# A Nanobody on a HEAT Repeat-Containing Protein: Grease Ringed by Acid

How does a binder grip a surface that is oily in one place and strongly acidic right beside it? That is the problem posed by this HEAT repeat-containing protein from *Glycomyces harbinensis*. Its helices offer leucines and a tryptophan, which favor greasy partners that exclude water. Next to them stands a cluster of glutamates, which favors positive charge. A good partner has to serve both without putting the wrong chemistry in either place.

The binder is a nanobody, a single antibody domain that reaches its target mainly through three loops, CDR1, CDR2 and CDR3. The binding outcomes here are computed from modeled complexes of the two proteins; nothing has been measured.

Target: MGLMQSGDPQNQEEGFANLLSLAGENIAALVEEFGAEDRDLGLRRWLLELIASAKTAGAIPILKEQLASSDEMLRYWARHGLEILDTKQSRTIL

Starting nanobody: QVQLQESGGGLVQPGGSLRLSCAASGSISRIFLMGWYRQAPGKQREQVATISSRGRIYYADSVKGRFTISRDNAKNTVYLQMNSLKPEDTAVYYCNAFYSSPERLLAESWGQGTQVTVSS

Residues are numbered sequentially along each chain. In the starting model, the binder's CDR3 covers the greasy side: F98 lies against target L19, L22 and L30, while L106 sits among W46, L47 and L50. The acidic side meets arginines: R30 in CDR1 pairs with target E33 and E37, and R54 and R56 in CDR2 pair with E33 and E32. Between them, F32 and L33 of CDR1 touch E33, L43 and N26.

Each substitution below is made on the current lead, which at first is the starting design.

## L106→N

What happens when a greasy CDR3 side chain becomes a polar one of similar size? The L106→N mutant is predicted to impair binding. L106 contacts target W46, L47 and L50; N106 keeps W46 and L50, loses L47, and reaches L3 and L19 as the pose shifts. Probably a polar amide is a poor match for so greasy a pocket. The lead is unchanged.

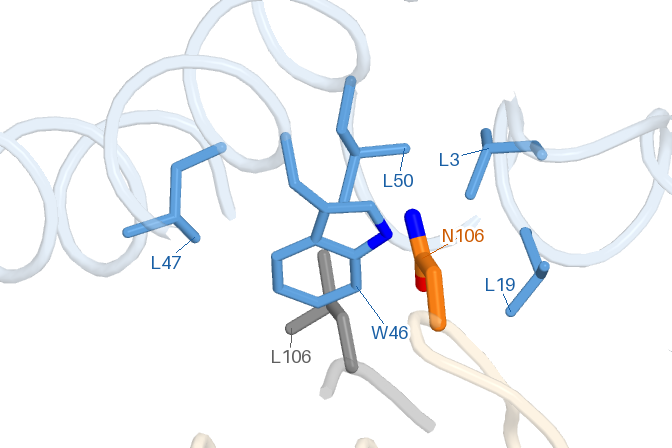
L106→N, with the old side chain in gray, the new one in orange and target residues L3, L19, W46, L47 and L50 in blue. Throughout, dashed lines are the polar contacts of just the one model drawn; the text follows the consensus of the predictions, so the two can differ.

## R54→V

Can a CDR2 arginine facing glutamates give way to a small greasy residue? Predicted binding is reduced. R54 forms a salt bridge with target E33 and lies against E32 and A36. V54 touches only E33, helped by a hydrogen bond from its own backbone. The likely cost is the lost positive charge, so R54 stays.

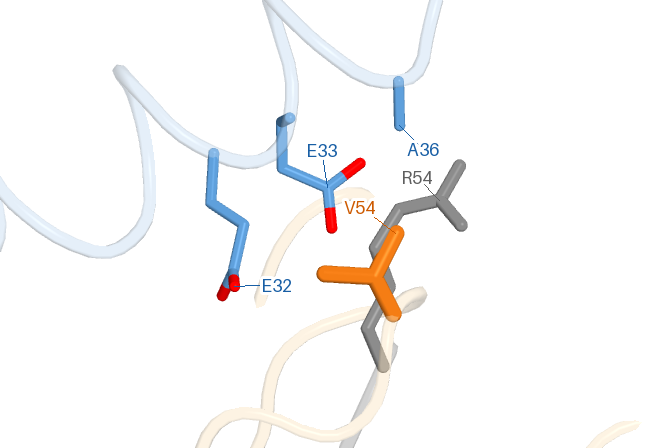
R54→V beside target residues E32, E33 and A36.

## T50→D

What does a negative charge do at a CDR2 position that only grazes target N26? The predicted effect is strongly negative: the T50→D mutant no longer has a reliable modeled placement on the target. With so many glutamates nearby, repulsion is a reasonable suspicion, though a model this uncertain cannot confirm it. T50 remains in the lead.

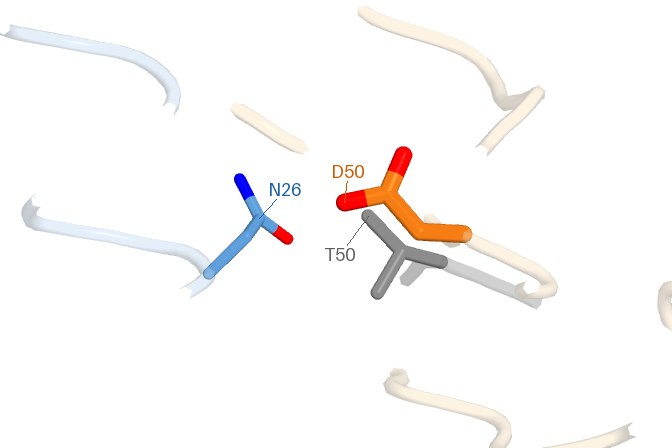
T50→D, shown with target residue N26.

## F32→Y

Does one added hydroxyl matter on a CDR1 ring? In this mutant it is predicted to be highly deleterious. Yet Y32 touches the same target residues as F32, E33 and L43. Two contacts vanish elsewhere, between binder Q47 and target E25 and between binder L105 and target G42, but they hardly account for so large a drop. The contacts leave this one unexplained, and F32 is kept.

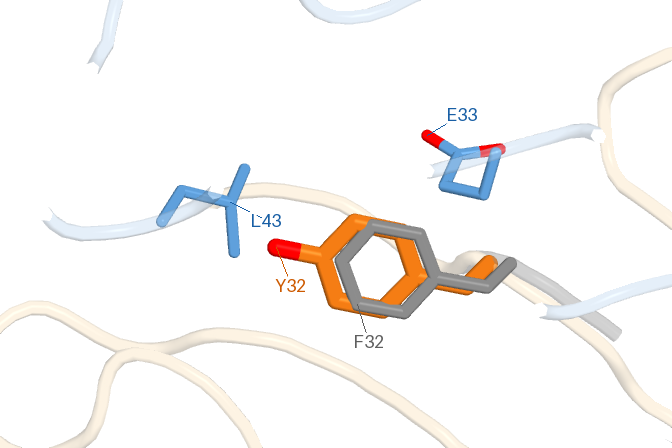
F32→Y near target residues E33 and L43.

## R104→N

Is every arginine near this acidic protein doing useful work? Swapping this one, in CDR3, is predicted to be neutral. R104 only brushes target Q12 and G15, well away from the glutamate cluster, and N104 makes no lasting contact. The pose shifts somewhat, but there was little to lose at this position. The current lead keeps R104.

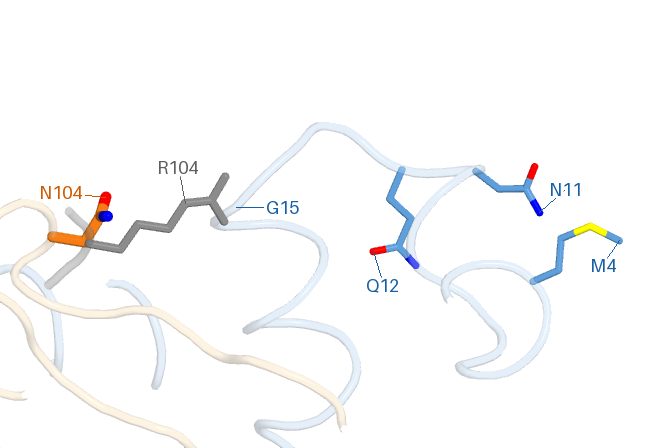
R104→N, with target residues M4, N11, Q12 and G15.

## L33→E

What if a CDR1 leucine resting on target N26 turns acidic? The mutant underperforms in silico. The new glutamate merely grazes N26 and A29, and the pose shifts: binder R30 loses its salt bridge with target E37, while F32 trades L43 for L30 and W46. Adding negative charge beside an acidic surface is a plausible cause. L33 stays.

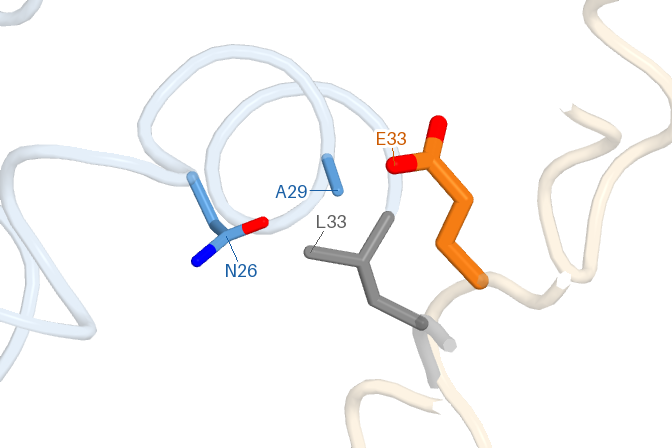
L33→E, with target residues N26 and A29.

## L105→P

How does CDR3 respond when a flexible leucine becomes a rigid proline? Here predicted binding is improved. On paper the contacts shrink: L105 touches target G42 and W46, P105 only W46, and binder Q47 lets go of E25. The gain therefore isn't visible in the contact list; a stiffer loop may contribute, but that is a guess. P105 is carried forward, and the lead now differs from the start by this one substitution.

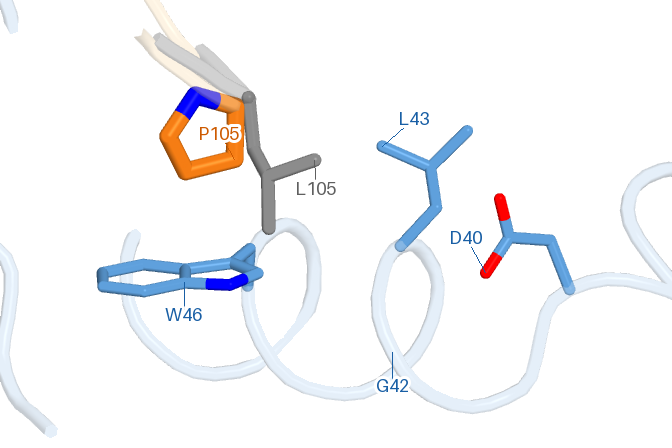
L105→P, with target residues D40, G42, L43 and W46.

## S53→M

Is a hydrogen bond to a glutamate always worth keeping? For this CDR2 substitution, predicted binding is essentially unchanged. S53 hydrogen-bonds to target E33, whereas M53 makes no steady contact at all. The model seems to place little weight on that bond, perhaps because arginines already serve the same glutamate. The lead retains S53.

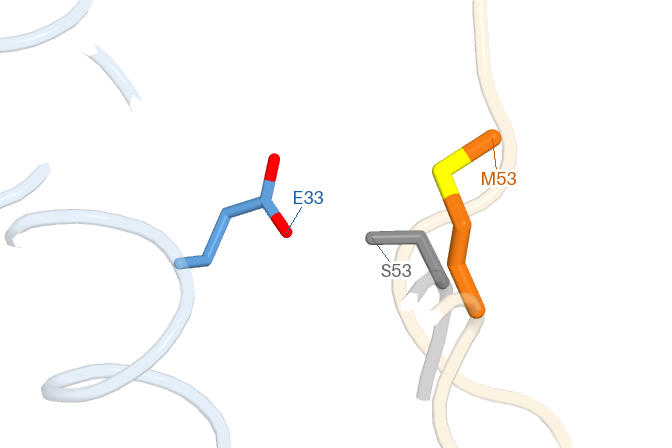
S53→M beside target residue E33.

## F32→Y, now alongside P105

Does the same hydroxyl fare differently now that the lead carries P105? The mutant is again predicted to be deleterious, by a plain margin. This time the pose shifts, and Y32 keeps E33 but loses the target's L43. A more polar ring may sit less easily beside a leucine, although the earlier attempt kept that contact and still fell behind. F32 holds its place.

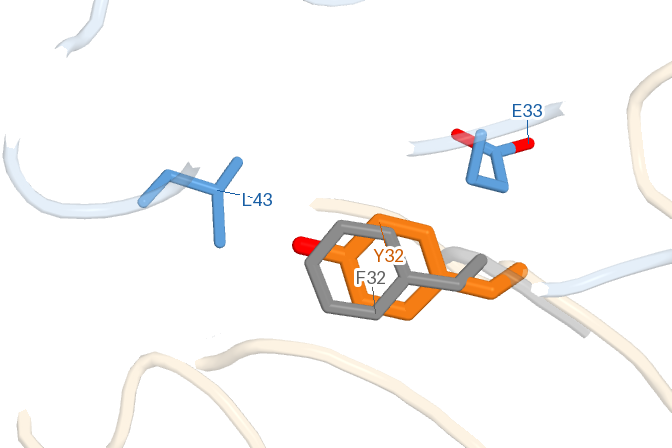
F32→Y in the P105 background, with target residues E33 and L43.

## R56→K

If positive charge is what counts, will lysine do for arginine in CDR2? It is predicted to impair binding. K56 still lies against target A28, A29 and E32, so the packing survives, but the salt bridge with E32 is gone. Charge alone appears not to be enough; arginine's larger charged group may suit this glutamate better. R56 remains.

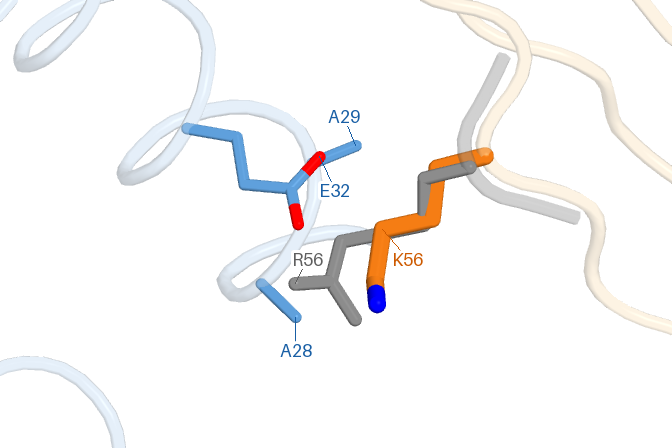
R56→K, with target residues A28, A29 and E32.

## L106→Y

Could a larger, aromatic side chain fill the CDR3 pocket better than leucine? The predicted effect is strongly negative. L106 contacts target W46, L47 and L50; Y106 keeps W46, gives up both leucines, and touches L19 and E49 instead. The pose shifts, and binder F32 and R30 pick up W46 and L43 without rescuing the result. Tyrosine is probably too big or too polar here. L106 stays.

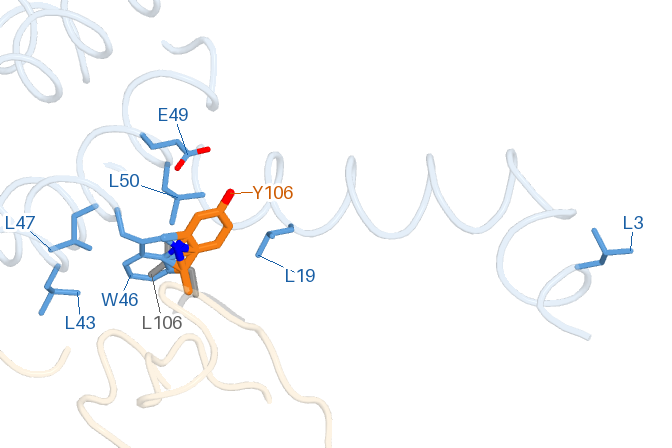
L106→Y among target residues L3, L19, L43, W46, L47, E49 and L50.

## I31→L

Can a substitution matter where the side chain touches nothing on the target? This CDR1 mutant outperforms the current lead in silico. Neither I31 nor L31 makes a steady target contact, and no other contact changes. An indirect effect through the loop's own packing is possible, but the model doesn't show one. L31 joins P105 in the lead.

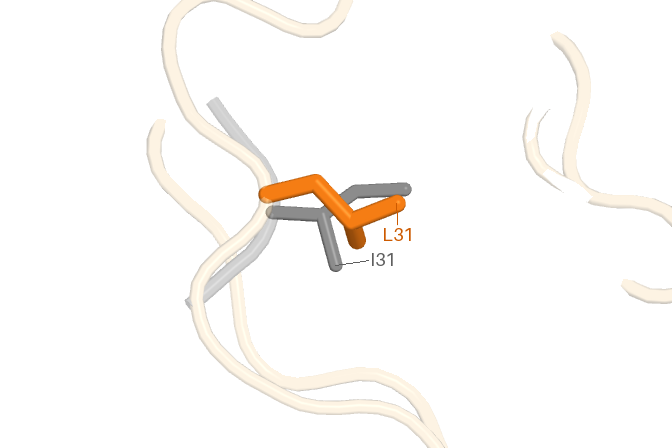
I31→L, where no target residue is close enough to be drawn.

## P105→V

Does position 105 specifically need proline, or will another compact greasy residue serve? The swap is predicted to be neutral. P105 touches target W46; V105 touches W46 and adds L43. That extra contact brings no visible benefit, and both side chains are small and nonpolar. The lead keeps P105.

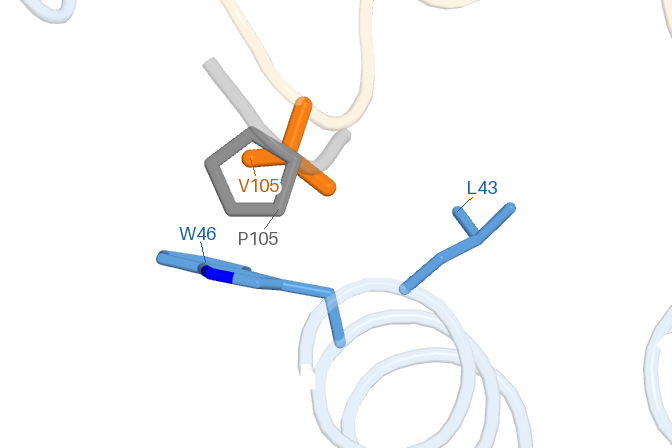
P105→V, with target residues L43 and W46.

## R56→G

What is the whole R56 side chain worth? Removing it leaves a mutant that underperforms the current lead in silico. R56 lies against target A28 and A29 and pairs with E32; G56 has no steady target contact. Both the packing and the charge go together, so this substitution cannot say which matters more. R56 stays.

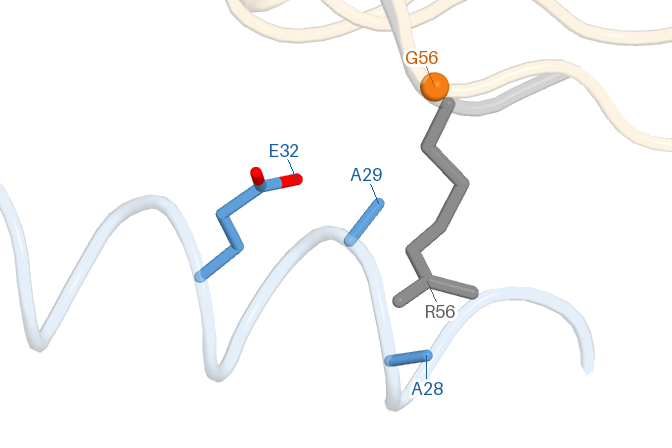
R56→G, with target residues A28, A29 and E32.

## R56→Y

Could a large aromatic ring replace arginine's reach without its charge? Predicted binding is reduced. Y56 touches only target A28, losing A29 and the salt bridge with E32. Bulk seems a poor substitute for positive charge beside this glutamate. Arginine is retained.

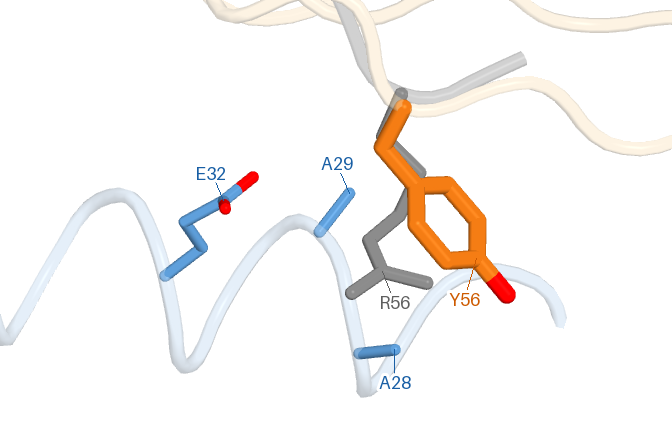
R56→Y beside target residues A28, A29 and E32.

## F98→Y

How does the greasy heart of CDR3 take a single hydroxyl? The mutant is predicted to be highly deleterious. F98 contacts target L19, L22, L30 and L50. Y98 keeps the first three, and its side chain hydrogen-bonds to the backbone of L19, but L50 is lost, as is binder T50's hydrogen bond to N26. One new polar bond evidently doesn't compensate; a polar group among leucines is the likely burden. F98 stays.

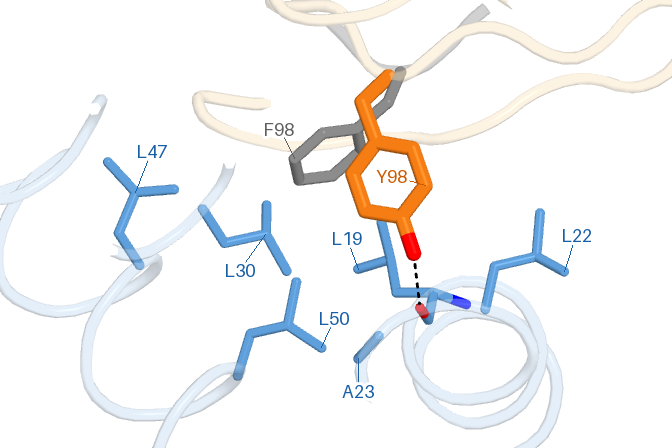
F98→Y, with target residues L19, L22, A23, L30, L47 and L50.

## F98→T

And if the ring disappears altogether? The predicted effect is again strongly negative. T98 only grazes target L19, leaving L22, L30 and L50 without their partner. Binder Y37 gains L22 and Q47 gains E25, yet neither makes up the difference. Threonine is probably too small and too polar to cover this patch. The lead still carries F98.

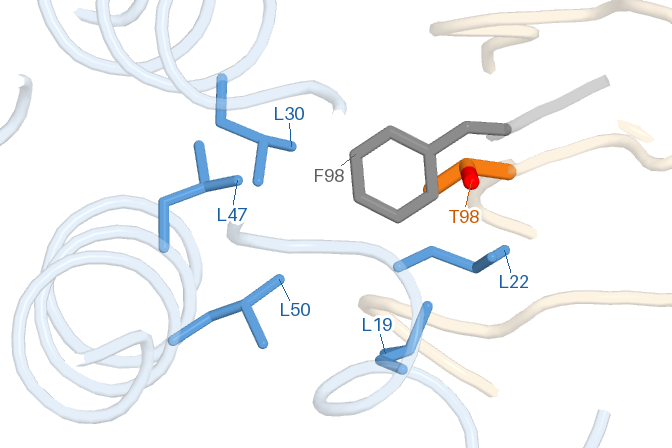
F98→T, with target residues L19, L22, L30, L47 and L50.

## F98→K

The target is rich in acid, so might a lysine prosper here? It is predicted to be highly deleterious, and the model no longer offers a trustworthy placement of the binder. F98 faces leucines, not glutamates, and a charged group is likely costly to bury among them. F98 is kept.

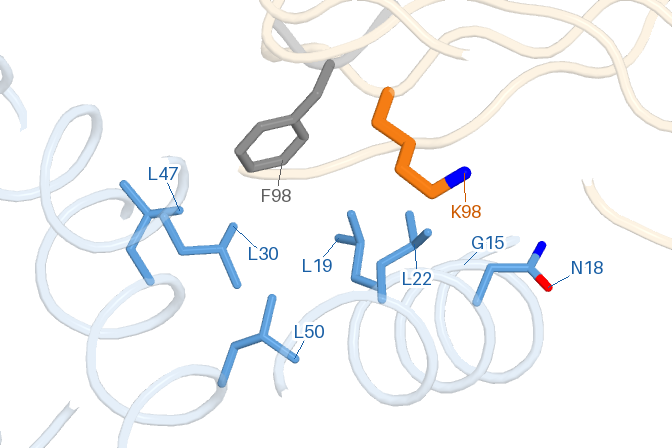
F98→K, with target residues G15, N18, L19, L22, L30, L47 and L50.

## L106→A

Is a small greasy residue enough in the W46 pocket? Predicted binding is sharply reduced. A106 just grazes target L19 and W46, and contact with L47 and L50 is gone. Alanine is nonpolar, so lost size is the natural suspect. L106 remains.

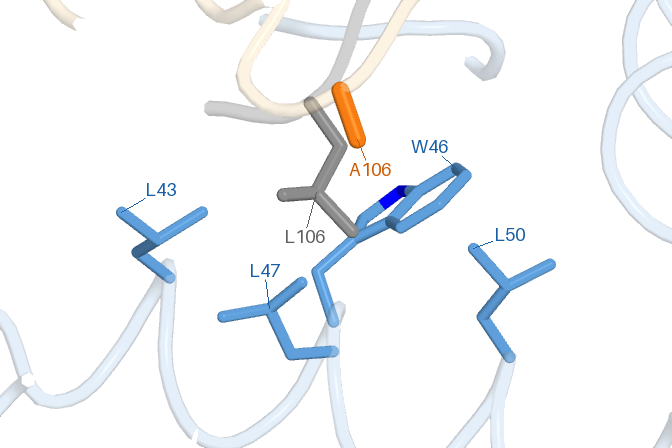
L106→A, with target residues L43, W46, L47 and L50.

## The final design

The best design overall is the lead carrying L105→P and I31→L:

Final nanobody: QVQLQESGGGLVQPGGSLRLSCAASGSISRLFLMGWYRQAPGKQREQVATISSRGRIYYADSVKGRFTISRDNAKNTVYLQMNSLKPEDTAVYYCNAFYSSPERPLAESWGQGTQVTVSS

It is predicted to improve binding by a large margin over the start, with moderate confidence in the modeled interface. F98 and L106 still cover the leucines and W46, while R30 and R56 hold their salt bridges with the glutamates.

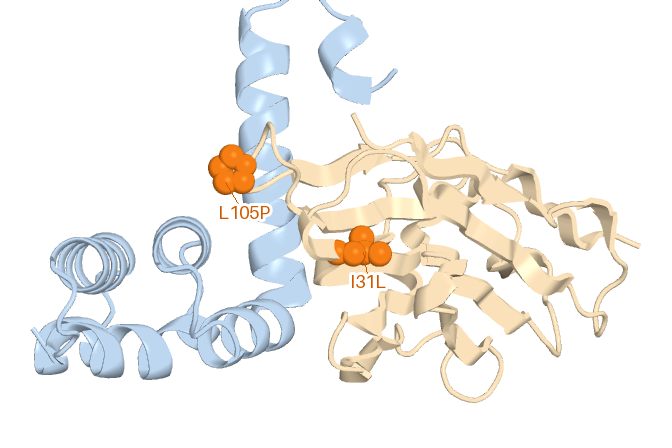
The whole final complex, with the target pale blue, the binder pale orange, and the side chains that differ from the start as orange spheres.

## What this target wants from a binder

The predictions favor a greasy CDR3 anchor with arginines beside it. Position 98 wants phenylalanine: tyrosine, threonine and lysine all fall far behind. Position 106 wants leucine, since asparagine, tyrosine and alanine each do worse, which points to a need for both greasiness and the right size.

On the acidic side, position 56 favors arginine over lysine, glycine and tyrosine, so neither charge nor bulk alone suffices. Arginine also beats valine at 54, the only alternative tried. In CDR1, phenylalanine beats tyrosine at 32 in two backgrounds, for reasons the contacts don't settle.

Position 105 accepts proline or valine about equally, and proline improves on leucine. Leucine at 31 helps without touching the target, a reminder that contact lists miss things. Positions 53 and 104 each tolerate the one change tried.

What should be avoided? New acid near the glutamates, as T50→D and L33→E suggest, and polar or charged groups facing the leucines. R30 and E108 also touch the target but were never varied, so their importance remains open.